The starting design is a helical minibinder of 92 residues, modelled against a polyketide cyclase/dehydrase/lipid transport protein from Rhodobacterales.

Starting design: MTRDERIARARRRFDENVRRGPPDAPPSPQYKADLYADFFAFVLAENPIDDEARVERAAELILDQVADDDTSDDELARRKRRLLAALRERLR

Target: MPTELTVSAHYSRSADAVFADAICFAAMAEATRGVAVYKDMPQGSMEEGRTYTLNVTVWGIMRNPNYQVHVERVDPVARTAQSREFGWMIRQWDHTLTVTPDGEGCVWTDRIVIDCSWATGYMSWVAKVLYRTRHRNRQGQDINAHLRRV

Structure prediction before any mutation:
């Protein structure tokens, strides 16, 4: 019933710097520019054992006013963060991100276990788009290049 | 049509697409348009929006964000036309 999705992206910055940004709420909000809008984003960084409530609208049409993120693990040595996420139609959304050194840069890998009942296929596709697009933003790519051509 | 009826229809169409899978590999442009349109119809049934411009903009954002960097403007225009036609059919 649950499915697993993996998304990876390479960064030319150090693994420590990339991991610090990965758990920073302000950096997350910036990474979703053009994809989602957050209201009243928490300050600081994810802390192990904390539950955060996010108010997010995706693509201007998918409202998630009480999206919850429970942070199970933040390990700066392993550069791994683990969360359980809850919200609209989600039965299971277990997200593990890991940032691994790779030469002079690093690889950020998101692994997500998803169960949204009958909508698991939709939400797996949504997750793939969201995680990939956020990586493109963080990498300085123009995720809306075709729309800017008038 | 009621909200619940729209949700049930969107679920049935999505389940049919998942069970059937793409008839060809790689999936046809029409199969992809139908799948995206089922997603949009589901979202709109859950969160009604009476602003057609917002819905069209969301479709454009998604199609641009899923496109490979080398996808031409002509190809994106074709994808947008297919998606919006499939969506309009589902919202009737």
């Amino acid at each position: 019933m649950p499915t697993e999705l993996t998304v990876s992206a390479h960064y030319s910055r150090s693994a420590d710097a990339v991991f610090a940004d990965a758990i920073c709420f302000a950096a997350m909000a910036e990474a979703t520019r053009g994809v989602a809008v957050y209201k009243d984003m928490p300050q600081g960084s994810m802390e192990e054992g904390r539950t955060y409530t996010l108010n997010v609208t995706v693509w201007g049409i998918m409202r998630n006013p009480n999206y919850q993120v429970h942070v199970e693990r933040v390990d700066p040595v392993a550069r791994t963060a683990q969360s359980r996420e809850f919200g609209w139609m989600i039965r299971q959304w277990d997200h593990t991100l890991t940032v691994t050194p790779d030469g002079e840069g690093c690889v950020w890998t998101d692994r997500i276990v998803i169960d949204c009942s009958w909508a698991t296929g939709y939400m797996s596709w949504v997750a793939k788009v969201l995680y990939r697009t956020r990586h493109r933003n963080r990498q300085g790519q123009d995720i809306n290049a075709h729309l800017r051509r008038v | 049509m009621t909200r619940d009826e729209r949700i049930a229809r969107a679920r049935r169409r999505f389940d049919e697409n998942v069970r059937r899978g793409p008839p060809d590999a790689p999936p046809s442009p029409q199969y992809k348009a139908d799948l995206y349109a089922d997603f949009f119809a589901f979202v709109l049934a859950e969160n009604p929006i009476d602003d057609e411009a917002r819905v069209e903009r969301a479709a454009e954002l998604i199609l641009d964000q899923v496109a490979d960097d080398d996808t031409s403007d002509d190809e994106l225009a074709r994808r947008k036309r297919r998606l919006l036609a499939a969506l309009r059919e589902r919202l009737r």

Below, target residues are marked as such, and all others belong to the binder. Helices 1 and 2 cover target Trp88, Trp118 and Tyr122. Helix 3 lies across target Trp59 and Trp125 and reaches target Leu147. All structures and effects here come from calculation, and none has been measured.

Each trial alters the working design, the best so far, which at first is the starting design. Swaps carry forward only when they improve on it.

Trial 1. What does p.Asp38Asn + p.Leu61Phe do?

Result: The pair is predicted to be very damaging. Asp38 in helix 2 rests on target Tyr122, and Leu61 in helix 3 on target Trp59 and Leu147. The variant has no reliable placement. The lost charge or the bulkier ring could be responsible.

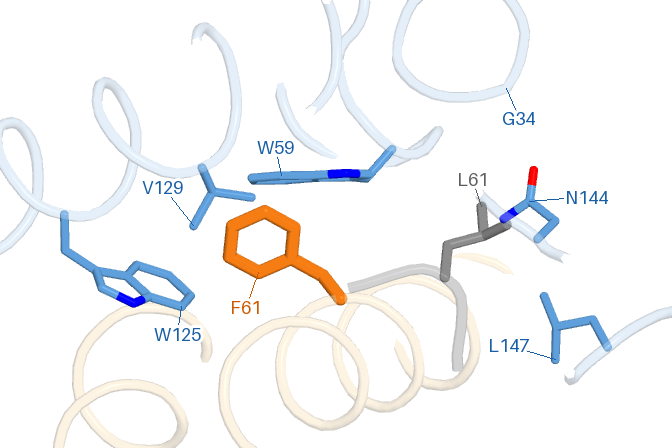
p.Leu61Phe overlaid on the earlier pose near target Trp59 and Leu147, with the old side chain gray, the new one orange and target residues blue. Each close-up shows one of several predicted models, with close polar atoms joined by dashes; a bond that most other predictions lack is treated as absent in the text.

Trial 2. How does p.Glu60Met fare?

Result: The modelled interaction gets weaker. Glu60 in helix 3 lies against target Leu147, which methionine only grazes despite being more hydrophobic. Phe39 also loses target Val126, and Asp64 loses target Asn144 and its hydrogen bond to the backbone of target His146.

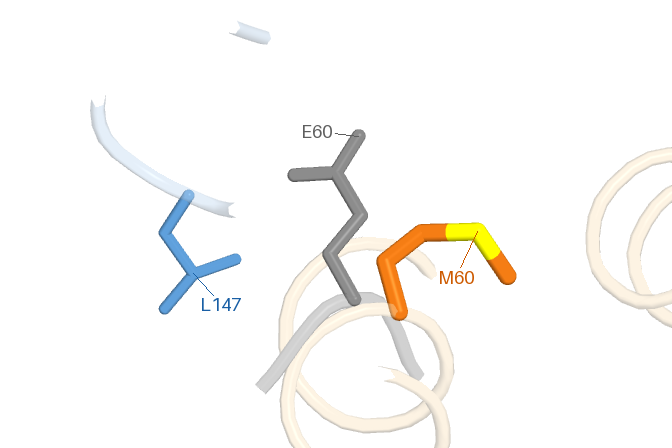
p.Glu60Met beside target Leu147.

Trial 3. What follows from p.Ala58Met + p.Leu61Met?

Result: The calculation strongly disfavors the pair. Both original helix 3 residues touch target Trp59, and Ala58 also meets target Ile61. No dependable complex emerges with the methionines. A long side chain may not fit where alanine sits, though neither swap is tested alone.

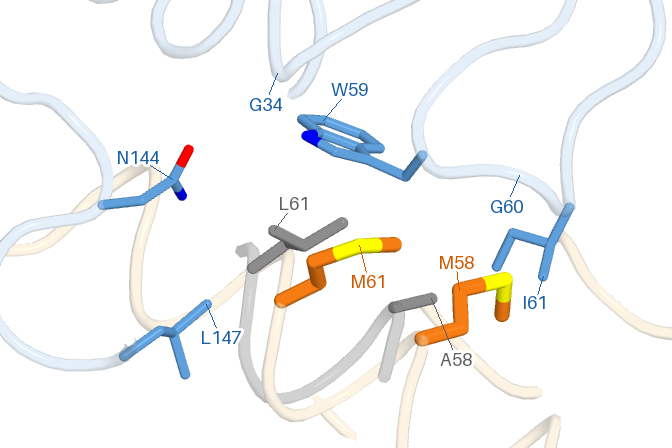
p.Ala58Met + p.Leu61Met overlaid on the earlier pose near target Trp59, Ile61 and Leu147.

Trial 4. What about p.Pro23Ala + p.Gln65His?

Result: The modelled interaction gets much weaker, and the pose becomes uncertain. Pro23, in a loop, has no lasting target contact. Gln65 in helix 3 hydrogen-bonds to target Trp59 and the backbone of target Gly34. A histidine ring may be unable to reproduce that geometry, although losing the rigid proline could also matter.

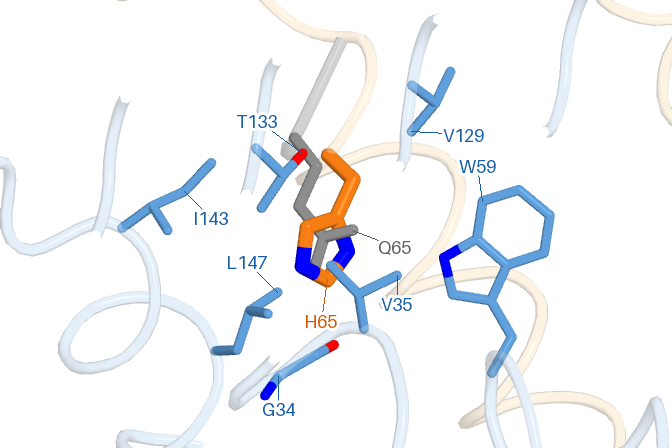
p.Gln65His among target Gly34, Trp59 and Thr133.

Trial 5. What is the effect of p.Ile7Val + p.Leu61Ile?

Result: The pair is predicted to be damaging. Position 7 in helix 1 has no steady contact before or after. Ile61 keeps target Leu147 but loses target Trp59, and contacts made by Phe39, Glu60 and Asp64 also drop away. Branching nearer the backbone may suit this spot less well.

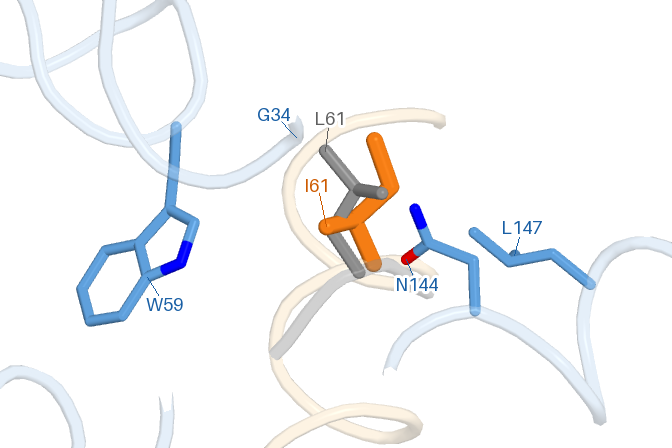
p.Leu61Ile with target Trp59 and Leu147.

Trial 6. How does p.Ala10Met + p.Gln65Ala compare?

Result: It is heavily disfavored by the calculation, which cannot place the binder with confidence. Ala10 in helix 1 has no stable target partner. Alanine at 65 removes the hydrogen-bonding amide and most of the side chain lying against target Thr133 and Ile143, a plausible cause that this pair does not isolate.

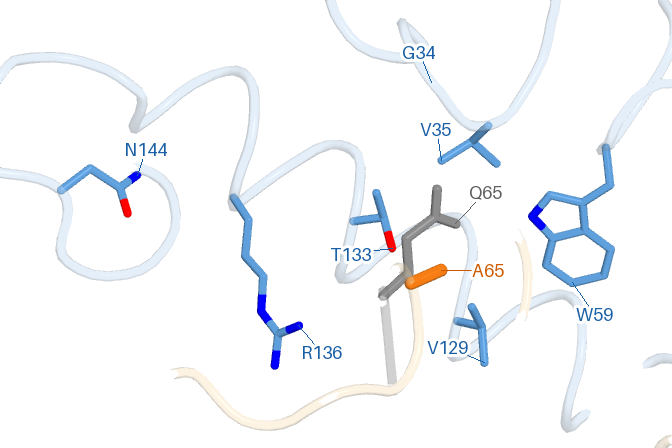
p.Gln65Ala near target Gly34, Trp59 and Thr133.

Trial 7. What happens with p.Leu76Lys?

Result: The swap is predicted to be tolerated, but brings no gain and is not kept. Leu76 in helix 4 touches target His146. Lysine gives that up, and Asp64 loses contacts with target Asn144 and His146, suggesting that this edge of the interface contributes little.

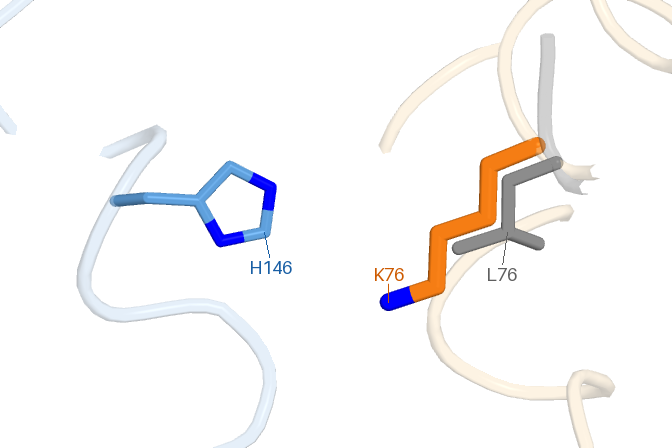
p.Leu76Lys with target His146.

Trial 8. What does p.Asp38Ser change?

Result: The modelled interaction becomes far weaker. Asp38 leans on target Tyr122, whereas the serine variant finds no trustworthy pose. That contact hardly explains so large an effect, so aspartate's charge or a role in the binder's fold may be involved.

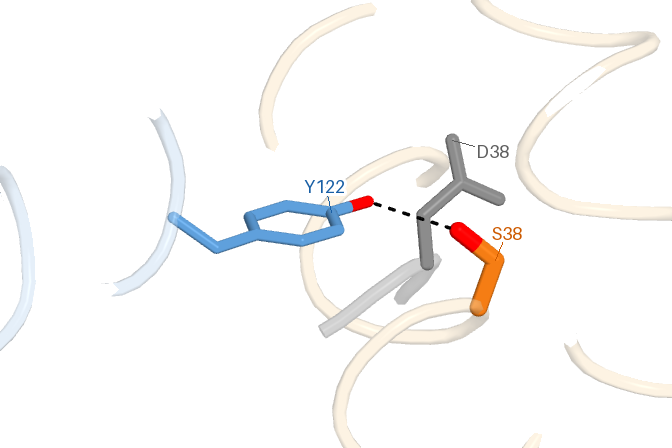
p.Asp38Ser beside target Tyr122.

Trial 9. How does the design respond to p.Pro48Ile?

Result: The swap is predicted to be severely damaging. Pro48, in the loop between helices 2 and 3, only brushes target Arg63, yet the variant cannot be placed reliably. The contacts do not explain this. Proline may hold the loop in shape.

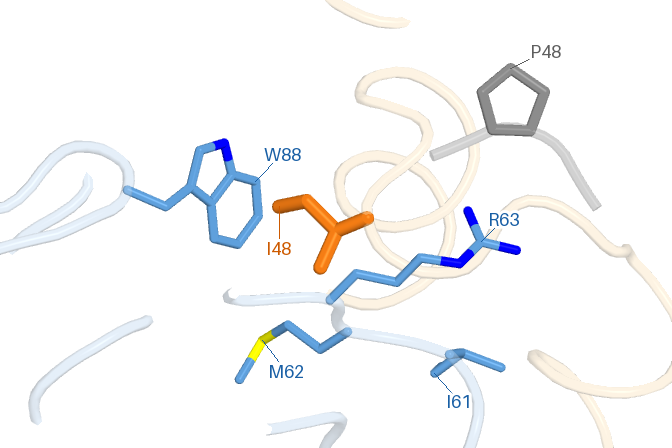
p.Pro48Ile overlaid on the earlier pose near target Ile61 and Arg63.

Trial 10. What comes of p.Gln65Val?

Result: The calculation strongly disfavors it and settles on no clear pose. This single swap shows that position 65 matters in itself. Valine is short, branched and nonpolar, so it probably cannot replace glutamine's links to target Gly34 and Trp59.

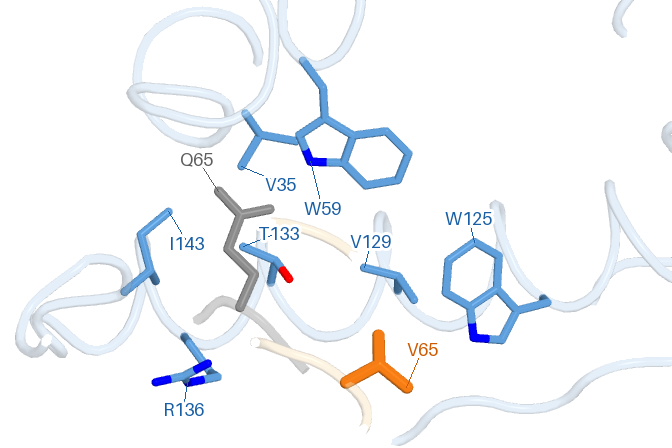
p.Gln65Val overlaid on the earlier pose near target Trp59 and Thr133.

Trial 11. Where does p.Arg11Lys + p.Phe42Leu lead?

Result: The modelled interaction gets much weaker, leaving the placement in doubt. Arg11 in helix 1 and Phe42 in helix 2 both lie against target Trp118, and Phe42 also meets target Trp88 and Met89. The swaps preserve charge and hydrophobicity but remove flat groups, which may be what these tryptophans favor.

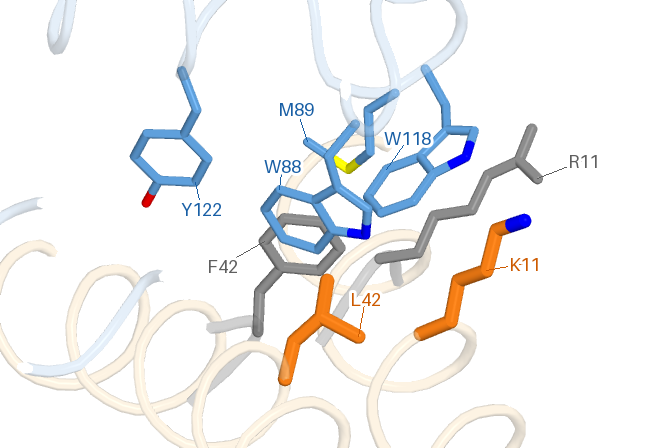
p.Arg11Lys + p.Phe42Leu with target Trp88, Met89 and Trp118.

Trial 12. What does p.Ile49Phe + p.Asp64Thr do?

Result: The pair is predicted to be highly damaging, with no convincing pose. Loop residue Ile49 touches target Ile61, while Asp64 in helix 3 hydrogen-bonds to target His146 and the nearby backbone. Phenylalanine may crowd the loop, or threonine may unsettle the helix, but their effects cannot be separated.

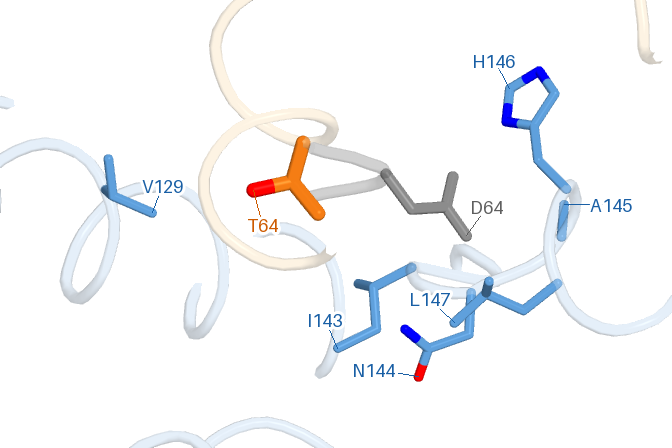
p.Asp64Thr overlaid on the earlier pose near target Asn144, His146 and Leu147.

Trial 13. How does p.Phe39Leu + p.Ile62Met fare?

Result: The modelled interaction is about unchanged, and the pair is not kept. In helix 2, Leu39 only skims target Met62, Tyr122 and Val126, where phenylalanine fits closely. In helix 3, Met62 retains target Trp59 but loses target Trp125. A new contact between Phe14 and target Ala119 may partly compensate.

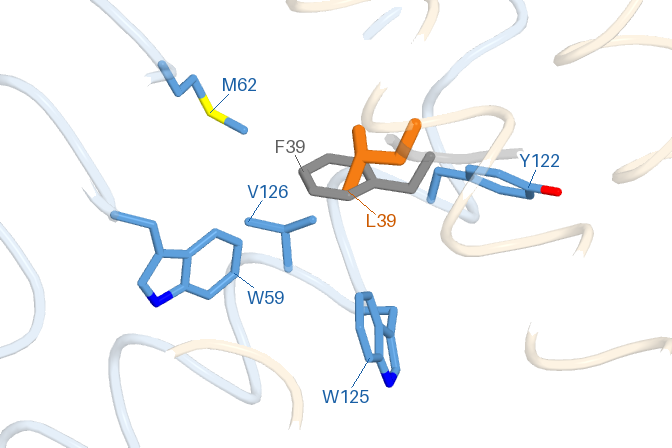
p.Phe39Leu among target Met62, Tyr122 and Val126.

Trial 14. What about p.Glu60Ser + p.Ala67Leu?

Result: The pair is strongly disfavored by the calculation. Glu60 rests on target Leu147, and Ala67, in the loop after helix 3, scarcely reaches target Arg136. The variant's pose is too uncertain to interpret, though serine could destabilize the helix or leucine crowd the loop.

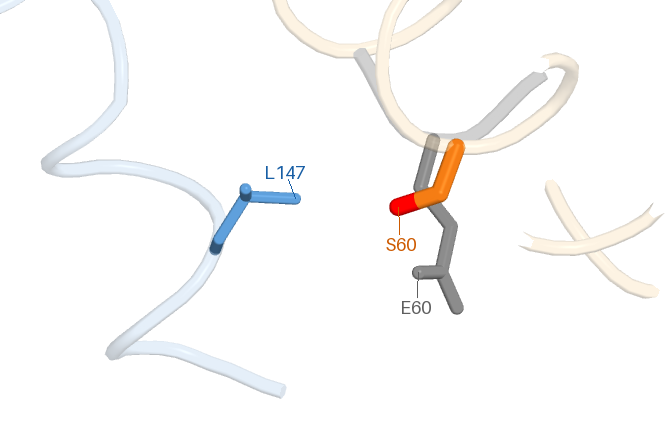
p.Glu60Ser beside target Leu147.

Trial 15. What follows from p.Tyr36Asn + p.Asp64Arg?

Result: The modelled interaction gets much stronger, and both swaps enter the working design. In helix 2, Tyr36 lies against target Trp125, whereas Asn36 hydrogen-bonds to target Tyr122. Arg64 has no steady contact, giving up aspartate's ties to target Asn144, His146 and Leu147. Phe39 also loses target Met62 and Val126, and Ile62 loses target Trp125. The new hydrogen bond may help, but the contacts do not fully explain the gain, and neither swap can be credited alone.

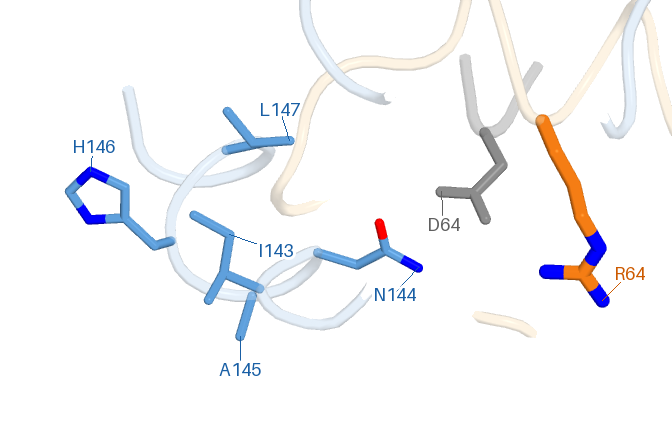
p.Asp64Arg with target Asn144, His146 and Leu147.

Trial 16. What is the effect of p.Lys32Leu + p.Gln65Tyr?

Result: Against the new working design, the pair is predicted to be very damaging, and no reliable pose remains. Lys32 in helix 2 has no lasting contact, while Gln65 still bonds to target Gly34 and Trp59. Tyrosine may be too bulky to take its place, in keeping with the other replacements at 65, which all lack glutamine's shape and amide.

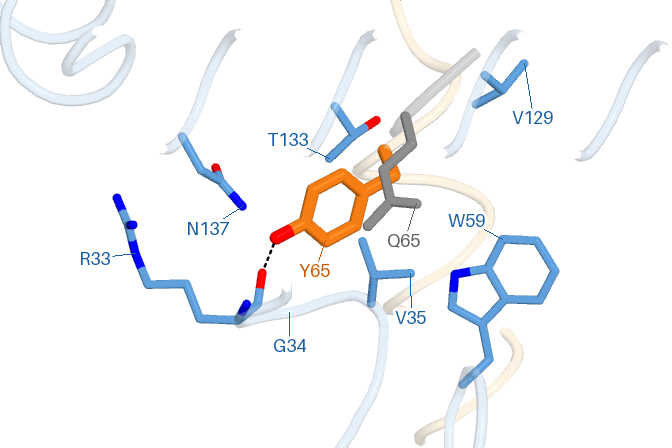
p.Gln65Tyr among target Gly34, Trp59 and Thr133.

Trial 17. What happens with p.Val66Ser?

Result: The swap is predicted to be highly advantageous and joins the working design. Like valine, serine sits against target Trp125 and Val129 at the end of helix 3, and Ile62 now regains target Trp125. The smaller side chain may let the helix settle more closely. No hydrogen bond from serine to the target appears.

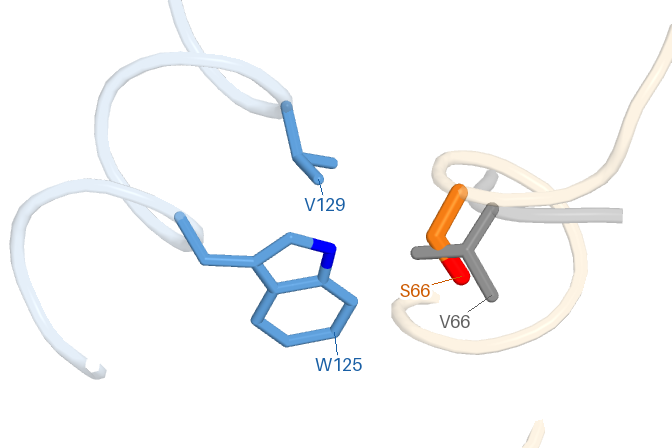
p.Val66Ser beside target Trp125 and Val129.

The best design overall carries p.Tyr36Asn + p.Asp64Arg + p.Val66Ser. The calculation strongly favors it over the start and places its interface with confidence.

Final design: MTRDERIARARRRFDENVRRGPPDAPPSPQYKADLNADFFAFVLAENPIDDEARVERAAELILRQSADDDTSDDELARRKRRLLAALRERLR

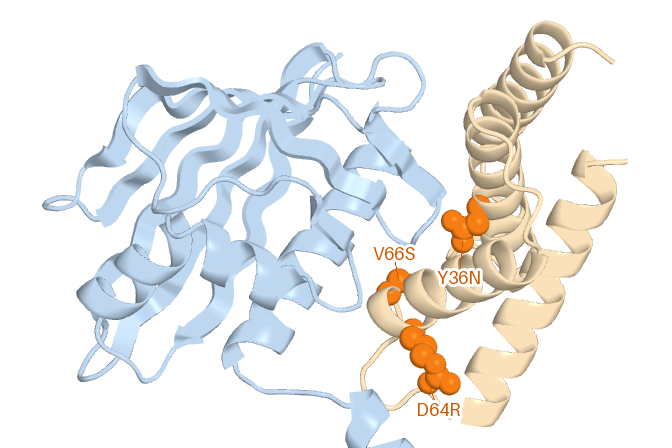
The final complex, with the target pale blue, the binder pale orange and side chains that differ from the start as orange spheres.

For this target, the predictions favor a largely hydrophobic interface with well-placed polar groups. Phe14, Phe39 and Phe42, together with Arg11, cover the patch around target Trp88, Trp118 and Tyr122, while Ala58, Leu61 and Ile62 fit against target Trp59. Glutamine at 65 is the clearest polar preference. Serine is favored over valine at 66, and Asn36 with Arg64 is favored as a pair. Contacts with target His146 appear dispensable, and Leu39 with Met62 is tolerated.

The predictions also favor keeping Asp38, Pro48 and Glu60, despite their modest contacts. On the less certain evidence of paired swaps, they argue against enlarging Ala58, reshaping Leu61 or removing the flat groups at 11 and 42.